# Reading a nanobody interface on a BPSL0067 family protein

## What is the target, and where does the binder sit?

The target is a bacterial BPSL0067 family protein; the sequence shown may be only one domain of it.

Target sequence: MSYVAANPEAYEGKKVGSGQCVAYVQIAANAPGTGTWKEGIKVIGSQPGTIAKGTVIATFVNGHYPNLSTGNHAAIYLSHDSAGIKVLDQWSGHPVTPRLISPHGGQGSASNDADAFSVVE

The binder is a nanobody, a single antibody domain that reaches its target mainly through three loops, CDR1, CDR2 and CDR3.

Starting design: QVQLVESGGGLVRTGGSLRLSCAASGSISRYDEMKWYRQAPGLQREWIATIFYGGETDYASSVEGRFTGSRENEETVYLYLNNLEPEDTAVYYCEVQSVSTWRTYWGQGTQVTVSS

In silico complex, binder last:
């Protein structure tokens, strides 16, 4: 079961909750605590239109959302193609804004690599 | 529309340093990510760094520890290339992915040549 924000754009320009990435998706999409998150389908591997706009996506390690200080991320999915994933997200010092996350094939931080994102179930 | 101009490339010996600049003009948002890529002859373009709003930078493993990205403002980023090696020889490109247009814009590139 995925988690879907009905109106993710309502939060643009705002600091949501703590300002961390997870707080936004929990508030906007009623996503549960990260310890319960299971890895769903990979975003980049799916056909456009398979994943609903507003769906919570995140980076996973071995099927779990890691509690690392860096290198893990959660966002609200808007759309994707082979060039990347259009999202709404926030993190410390960066309010909710649109972002295009490009695929980097495992290079750099997973939080900035479209190939690292899966649907949260 | 976004236009990007890279500068600062040149010829340098192994172990040398360069500073590359990328200047953006047109419809640029402070939230637009500015990225550095490079392309060596006969190879595919390789992502090497992303510079975020606020100056935080993510690097490819091939350049981490040697290259440093910085952001002067919404329109200008730098890439400091240190401890250069012949394998770093490439055309270096700046890229912006505009969140207002959802389009990707590229500069024409600046040549970096590292001699042994």
């Amino acid at each position: 079961m995925s988690y879907v924000a009905a109106n993710p754009e309502a939060y643009e320009g705002k600091k949501v909750g703590s300002g961390q990435c997870v707080a936004y998706v929990q508030i906007a999409a009623n996503a549960p605590g990260t310890g319960t998150w299971k890895e769903g389908i990979k975003v980049i591997g799916s056909q456009p239109g398979t994943i609903a706009k507003g769906t919570v996506i995140a980076t996973f390690v071995n099927g779990h959302y890691p509690n690392l200080s860096t290198g893990n991320h959660a966002a609200i999915y808007l759309s994707h193609d082979s060039a990347g994933i259009k999202v709404l997200d926030q993190w410390s010092g960066h309010p909710v804004t649109p972002r295009l996350i490009s695929p980097h094939g495992g290079q750099g931080s997973a939080s900035n690599d479209a190939d690292a994102f899966s649907v949260v179930e | 529309q976004v236009q990007l101009v890279e500068s600062g490339g040149g010829l340098v010996r192994t172990g040398g340093s360069l500073r590359l600049s990328c200047a953006a003009s047109g419809s640029i948002s402070r939230y637009d990510e500015m990225k550095w890529y490079r392309q060596a002859p006969g190879l595919q373009r390789e992502w090497i760094a992303t510079i975020f709003y606020g100056g935080e930078t993510d690097y490819a493993s091939s350049v981490e520890g040697r290259f440093t990205g910085s952001r002067e403002n919404e329109e200008t980023v730098y890439l400091y290339l240190n401890n250069l090696e012949p394998e770093d020889t490439a055309v270096y490109y700046c890229e912006v992915q505009s969140v207002s247009t959802w389009r990707t814009y590229w500069g024409q590139g600046t040549q970096v040549t590292v001699s042994s």

Residues are numbered sequentially along each chain as shown, not by an antibody scheme. The complexes are computer models, and every ranking is computed from them; nothing here is measured.

The starting design covers a strand segment of the target, Thr97 to Leu100, with nearby Lys86, and loop residues from Pro95 to Asn112. In CDR1, binder Tyr31 rests against target Pro95 and Thr97, Glu33 forms a salt bridge with Arg99, and Lys35 hydrogen-bonds to Ser102. In CDR2, Phe52 lies against Asn112, while Asp58 touches Gly108 and Ser109 and hydrogen-bonds to the backbone of Ser109 and to Asn112. In CDR3, Gln97 meets Leu100 and Ser102, Val99 covers Pro98, and Trp102 spreads over Lys86, Pro98, Arg99 and Leu100. Framework residues Trp47 and Ser61 add contacts around His104, Gln107 and Gly108.

Each step below changes the working design, meaning the best one so far.

## p.Gly54Glu/p.Trp102Pro

What happens when Gly54 in CDR2 becomes glutamate and Trp102 in CDR3 becomes proline?

Result: The pair is predicted to be strongly deleterious, and the working design stays as it was. Trp102 begins with a broad contact over Lys86, Pro98, Arg99 and Leu100, whereas Gly54 only grazes His94. With both substitutions, the model no longer places the binder reliably. Losing a large aromatic surface probably contributes, since proline is much smaller, but the two changes are not separated.

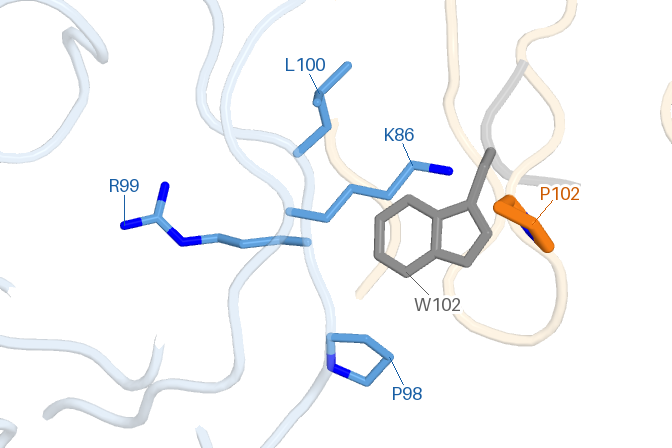
Close-up of p.Trp102Pro with target residues Lys86, Pro98, Arg99 and Leu100; the old side chain is gray, the new one orange and the target's residues blue. In every panel, a dashed line is a polar contact in that particular model; the description keeps to bonds found in a majority of the models.

## p.Phe52Arg/p.Asp58Leu

Can CDR2 carry arginine at position 52 and leucine at position 58?

Result: This combination ranks far worse, so it is not carried forward. Phe52 starts out against Asn112, and Asp58 supplies hydrogen bonds to Asn112 and the Ser109 backbone. The modelled complex loses its dependable arrangement. One likely factor is that leucine cannot replace aspartate's side-chain hydrogen bonds, though the share due to arginine is unknown.

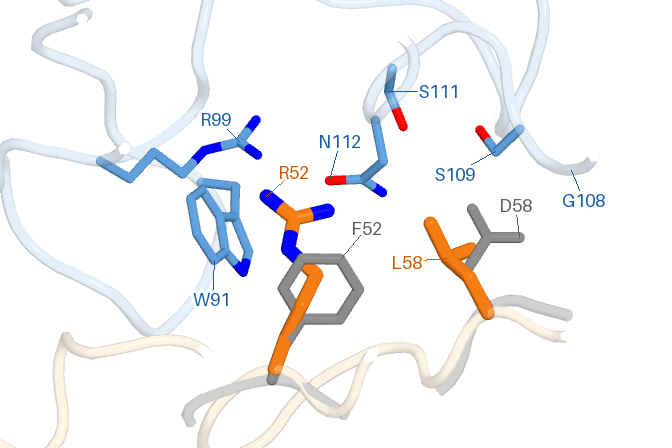
Close-up of p.Phe52Arg/p.Asp58Leu with target residues Trp91, Arg99, Gly108, Ser109, Ser111 and Asn112.

## p.Tyr31Asn/p.Asp58Tyr

What if Tyr31 in CDR1 becomes asparagine while Asp58 in CDR2 becomes tyrosine?

Result: Strongly deleterious, according to the prediction; the working design is unchanged. Tyr31 contacts Pro95 and Thr97, and Asp58 holds its place beside Gly108, Ser109 and Asn112. Neither new contact can be read with confidence, because the binder's placement is itself uncertain. Tyrosine is far bulkier than aspartate and uncharged, which may suit this spot poorly, but asparagine at 31 could also matter.

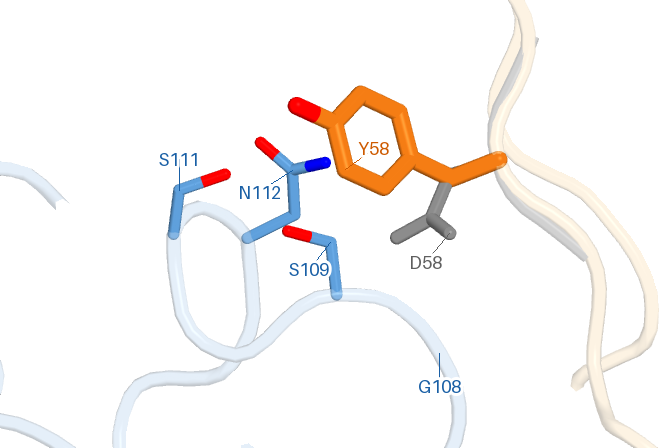
Close-up of p.Asp58Tyr, laid onto the earlier design's pose, with target residues Gly108, Ser109, Ser111 and Asn112.

## p.Tyr31Phe/p.Val99Met

Does the interface notice phenylalanine at CDR1 position 31 together with methionine at CDR3 position 99?

Result: The double substitution is predicted to be neutral, and the working design is kept. Phe31 still touches Pro95 but gives up Thr97, while Met99 stays against Pro98 as Val99 did. Both new side chains remain nonpolar or aromatic, which plausibly preserves the character of these contacts. Tyrosine's hydroxyl does not appear essential here.

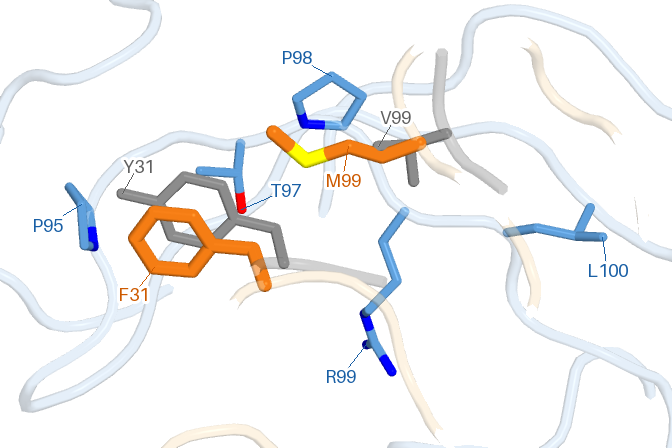
Close-up of p.Tyr31Phe/p.Val99Met with target residues Pro95, Thr97, Pro98, Arg99 and Leu100.

## p.Gln97Phe

How does the site respond when Gln97, in CDR3, becomes phenylalanine?

Result: It ranks better, and Phe97 enters the working design. Gln97 touches Leu100 and hydrogen-bonds to Ser102; Phe97 gives up that bond but reaches Lys86, Arg99 and Leu100. Around it, Trp102 shifts from Arg99 and Leu100 towards Leu78, Lys35 gains a hydrogen bond to the Leu100 backbone, and Trp47 gains one to His104. The gain probably reflects the larger aromatic surface, which offers more nonpolar contact than glutamine.

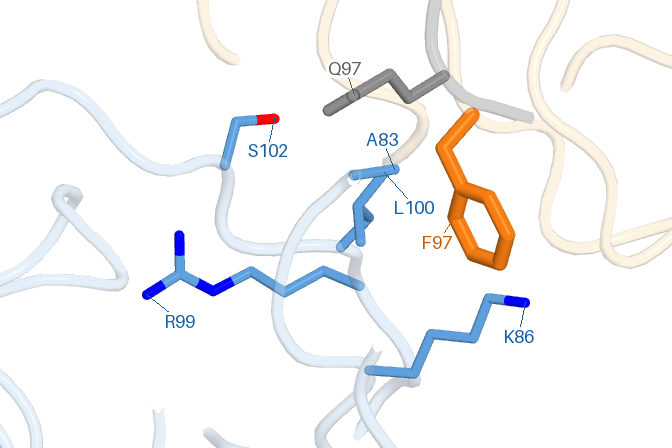
Close-up of p.Gln97Phe with target residues Ala83, Lys86, Arg99, Leu100 and Ser102.

## p.Asp58Gln

Is glutamine, another polar residue, an adequate stand-in for Asp58 in CDR2?

Result: No; this single substitution ranks far worse and is dropped. Asp58 contacts Gly108 and Ser109 and hydrogen-bonds to both the Ser109 backbone and Asn112. Gln58 keeps only a contact with Asn112, with no hydrogen bond in the model. Glutamine is longer and lacks the negative charge, so polarity alone seems insufficient.

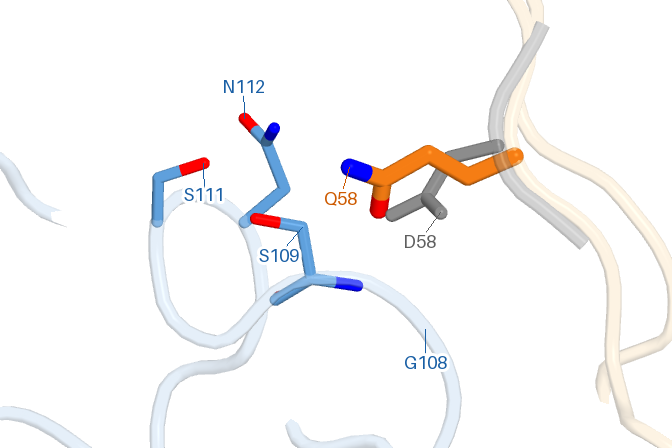
Close-up of p.Asp58Gln with target residues Gly108, Ser109, Ser111 and Asn112.

## p.Phe52Trp/p.Val99Trp

Would tryptophan at both CDR2 position 52 and CDR3 position 99 strengthen the interface?

Result: The pair is predicted to be deleterious, and the working design stays. Yet its local contacts grow: Trp52 reaches Trp91 and His94 as well as Asn112, and Trp99 touches Thr97 and Pro98 and hydrogen-bonds to target Glu12. Elsewhere, Tyr31 loses His94 and Trp47 loses its hydrogen bond to His104. The contact lists do not settle why the ranking falls; extra contact area is evidently no guarantee.

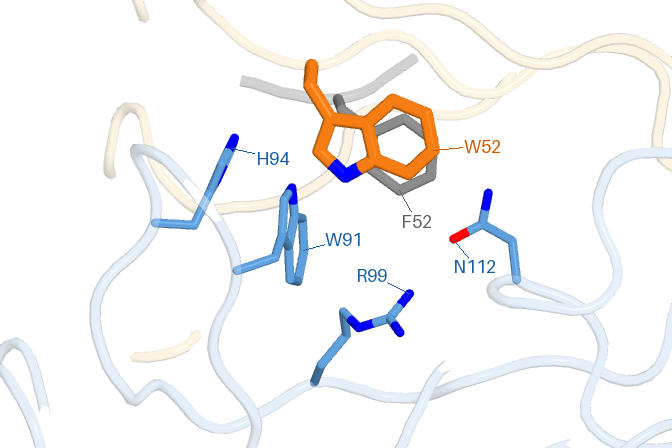
Close-up of p.Phe52Trp with target residues Trp91, His94, Arg99 and Asn112.

## p.Tyr31Leu/p.Tyr59Phe

What follows from leucine at CDR1 position 31 and phenylalanine at CDR2 position 59?

Result: This step ranks worse, so neither change is retained. In the working design Tyr31 touches His94, Pro95 and Thr97; Leu31 retains Thr97 alone. Position 59 has only a marginal contact with Gly108 before and after. Leucine's smaller, non-aromatic side chain may explain the lost contacts, but the pairing leaves the cause of the drop open.

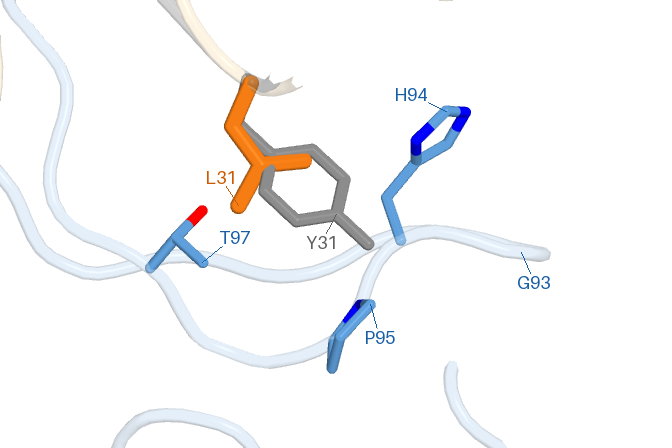
Close-up of p.Tyr31Leu with target residues Gly93, His94, Pro95 and Thr97.

## p.Thr50Ser/p.Phe97Met

Can methionine serve in place of Phe97 in CDR3, with serine replacing Thr50 in CDR2?

Result: The outcome is predicted to be neutral; the working design remains the reference. Met97 keeps Leu100 but leaves Lys86 and Arg99, while residue 50 stays at the edge of His104. Trp102 regains Arg99 and Leu100, even as the Glu33 salt bridge with Arg99 and the Lys35 bond to the Leu100 backbone disappear. Methionine is also sizeable and largely nonpolar, which may be why it is tolerated.

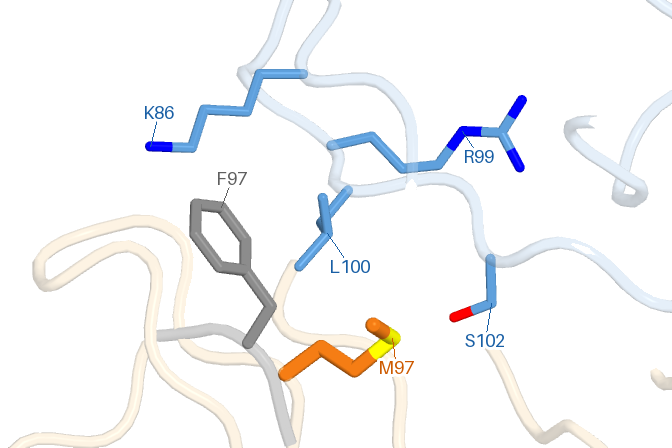
Close-up of p.Phe97Met with target residues Lys86, Arg99, Leu100 and Ser102.

## p.Lys35Gln

What does exchanging the charged Lys35 of CDR1 for neutral glutamine do?

Result: It is predicted to be beneficial, and Gln35 joins Phe97 in the working design. Lys35 hydrogen-bonds to Ser102 and the Leu100 backbone. Gln35 keeps the Ser102 bond and exchanges the other for one to His104. A neutral polar side chain seems to suit this spot, perhaps because it can hydrogen-bond without burying a full charge.

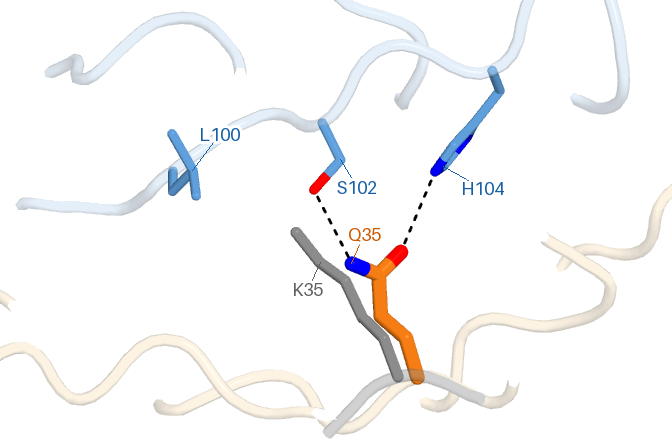
Close-up of p.Lys35Gln with target residues Leu100, Ser102 and His104.

## p.Gln35Tyr

Could tyrosine, which is polar at its tip but much larger, replace Gln35?

Result: It ranks far worse, and Gln35 is retained. The existing side chain hydrogen-bonds to Ser102 and His104. With Tyr35 the model cannot settle on a trustworthy placement, so no replacement contacts can be read. The bulk of the aromatic ring is a reasonable suspect.

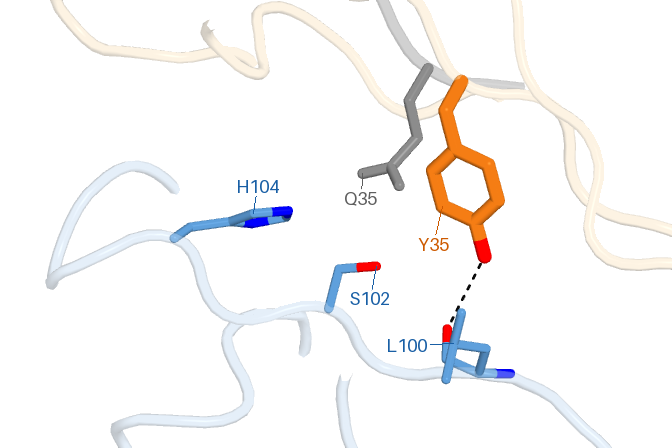
Close-up of p.Gln35Tyr with target residues Leu100, Ser102 and His104.

## p.Phe97Asp

How does CDR3 fare with a small, negatively charged aspartate at position 97?

Result: This substitution is predicted to be deleterious and is set aside. Asp97 gains a hydrogen bond to Ser102 and still touches Leu100, but the contacts of Phe97 with Lys86 and Arg99 vanish. Nearby, Glu33 and Trp102 touch Arg99, Glu56 hydrogen-bonds to His94, and Tyr31 leaves Pro95. The new hydrogen bond apparently does not repay the lost aromatic surface.

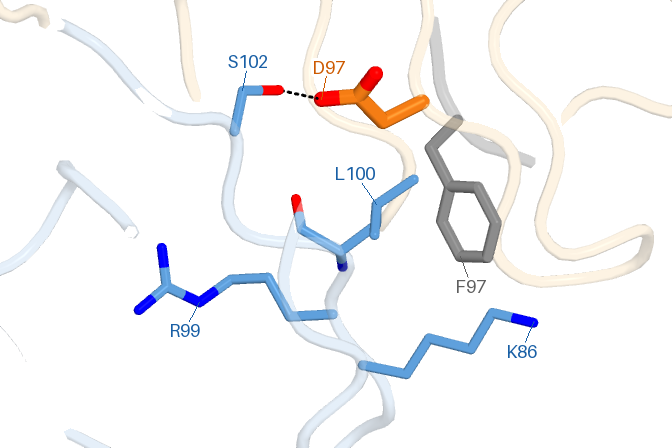
Close-up of p.Phe97Asp with target residues Lys86, Arg99, Leu100 and Ser102.

## p.Thr50Leu/p.Asp58Asn

Within CDR2, does asparagine substitute for Asp58 when leucine also replaces Thr50?

Result: The pair ranks worse, leaving the working design in place. Asn58 preserves much of the original pattern, including contact with Gly108 and Ser109 and the hydrogen bond to the Ser109 backbone, but loses the one to Asn112. Leu50 now lies against Asn112, Phe52 gains Trp91, and Tyr53 loses His94. Asparagine matches aspartate in size but not charge, which may matter, although leucine could equally be responsible.

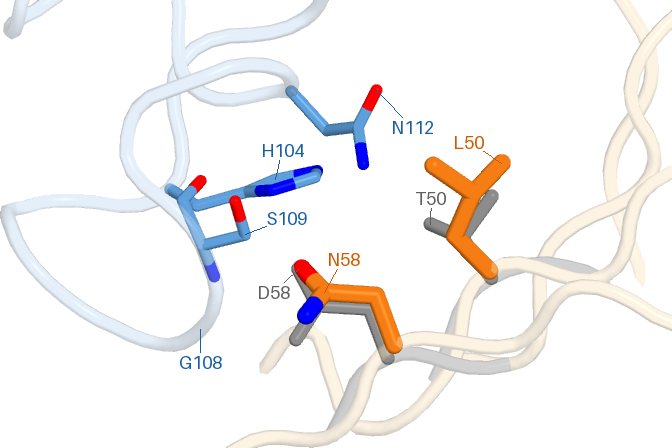
Close-up of p.Asp58Asn/p.Thr50Leu with target residues His104, Gly108, Ser109 and Asn112.

## p.Tyr31Met

Taken alone, what does methionine do at CDR1 position 31?

Result: It is predicted to be neutral, so the working design does not change. Tyr31 contacts His94, Pro95 and Thr97, whereas Met31 has only a faint contact with Pro95. The ranking holds despite that loss, which suggests that these contacts contribute little to the prediction.

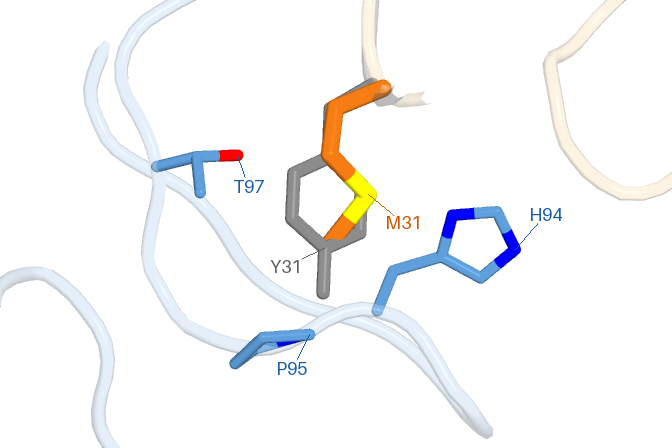
Close-up of p.Tyr31Met with target residues His94, Pro95 and Thr97.

## p.Tyr31His/p.Glu33Gln

What if CDR1 takes histidine at 31 and gives up the charge of Glu33 for glutamine?

Result: The ranking is about level, and the working design carries on unchanged. His31 touches only Thr97. Gln33 replaces the salt bridge to Arg99 with a hydrogen bond to the Leu100 backbone, and Glu56 gains a hydrogen bond to His94. The new polar contacts may offset the lost charge pairing, which at least does not look indispensable.

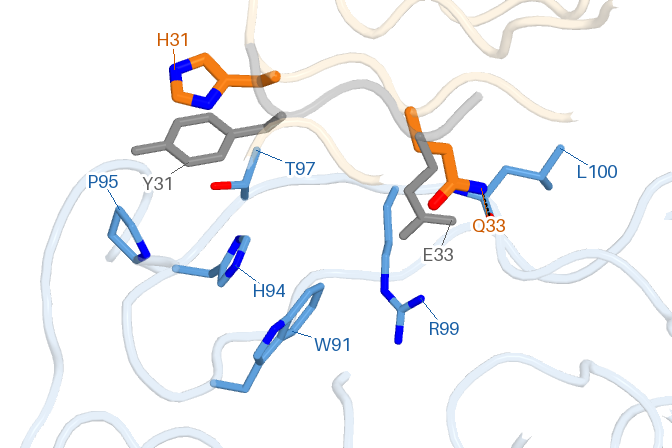
Close-up of p.Tyr31His/p.Glu33Gln with target residues Trp91, His94, Pro95, Thr97, Arg99 and Leu100.

## p.Asp58Gly

What remains if the side chain of Asp58 is removed altogether, leaving glycine?

Result: This ranks far worse, and Asp58 stays. Gly58 has no lasting contact with the target, so the touches on Gly108 and Ser109 and both hydrogen bonds are gone. Thr50 picks up a hydrogen bond to Asn112, evidently without making up the difference. Glycine has no side chain with which to form the missing bonds.

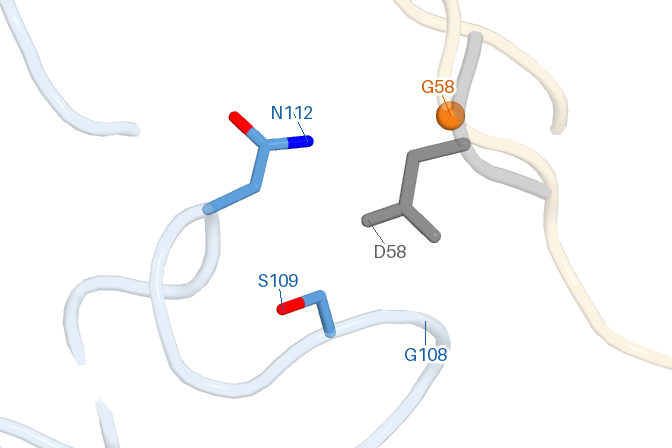
Close-up of p.Asp58Gly with target residues Gly108, Ser109 and Asn112.

## p.Glu33His/p.Thr104Leu

How does the interface take histidine at CDR1 position 33 alongside leucine at CDR3 position 104?

Result: The pair is predicted to be beneficial, and both changes enter the working design. His33 gives up the salt bridge but still lies against Arg99. Leu104 makes a real contact with Leu100, where Thr104 has only a marginal one. Phe52 also gains Trp91, and Glu56 a hydrogen bond to His94. Added nonpolar contact between the two leucines may help, but the step cannot divide the credit between its substitutions.

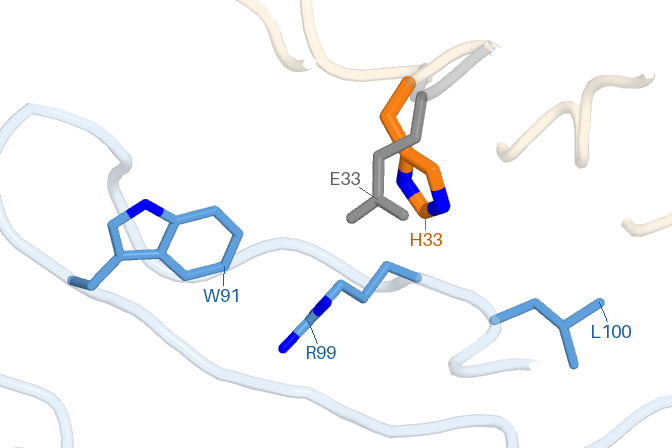
Close-up of p.Glu33His with target residues Trp91, Arg99 and Leu100.

## Which design ranks best overall?

The last working design is the best of the series. It carries p.Glu33His/p.Lys35Gln/p.Gln97Phe/p.Thr104Leu, ranks far better than the start, and has a confidently predicted interface.

Final design: QVQLVESGGGLVRTGGSLRLSCAASGSISRYDHMQWYRQAPGLQREWIATIFYGGETDYASSVEGRFTGSRENEETVYLYLNNLEPEDTAVYYCEVFSVSTWRLYWGQGTQVTVSS

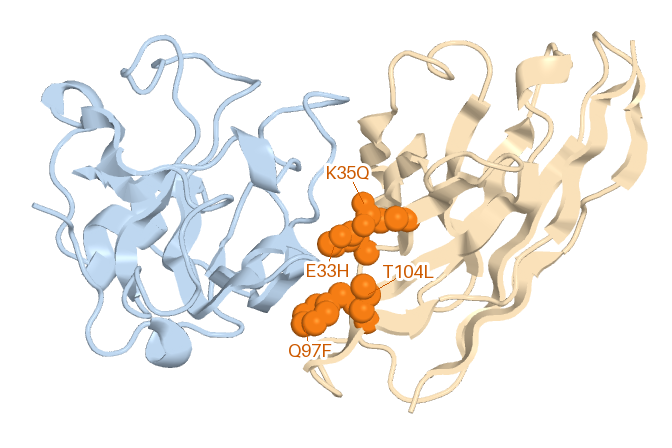
The whole final complex, with the target pale blue, the binder pale orange and the side chains that differ from the start shown as orange spheres.

## What does this target want from a binder?

The predictions favor a nonpolar CDR3 surface over target Lys86 and the Pro98 to Leu100 stretch. At binder position 97, phenylalanine ranks above glutamine and aspartate; methionine looks tolerable, though it was tried only alongside a change at 50. Leucine at 104 fits the same pattern, but its benefit is not separated from that of His33. Keeping Trp102 is prudent, as its one replacement, proline, came with another change and ranked far worse.

Position 58 calls most clearly for aspartate, a short, charged side chain facing Gly108, Ser109 and Asn112. Glutamine and glycine each rank far worse alone; leucine, tyrosine and asparagine also fall, each in a pair. Position 35 favors glutamine, which is neutral, polar and of moderate size, over lysine and especially over tyrosine.

Position 31 is more forgiving: methionine alone is neutral, and phenylalanine and histidine are neutral within pairs. Leucine and asparagine appear only in pairs that rank worse. At 33, the salt bridge to Arg99 seems dispensable. Phe52 and Val99 are sensible to keep, since tryptophan at both ranks worse, although methionine at 99 is tolerated in a pair.

The main things to avoid, then, are disturbing Asp58, placing a bulky ring at 35 and putting a small charged residue at 97. Counting contacts is not enough either: some designs gain them and still rank worse.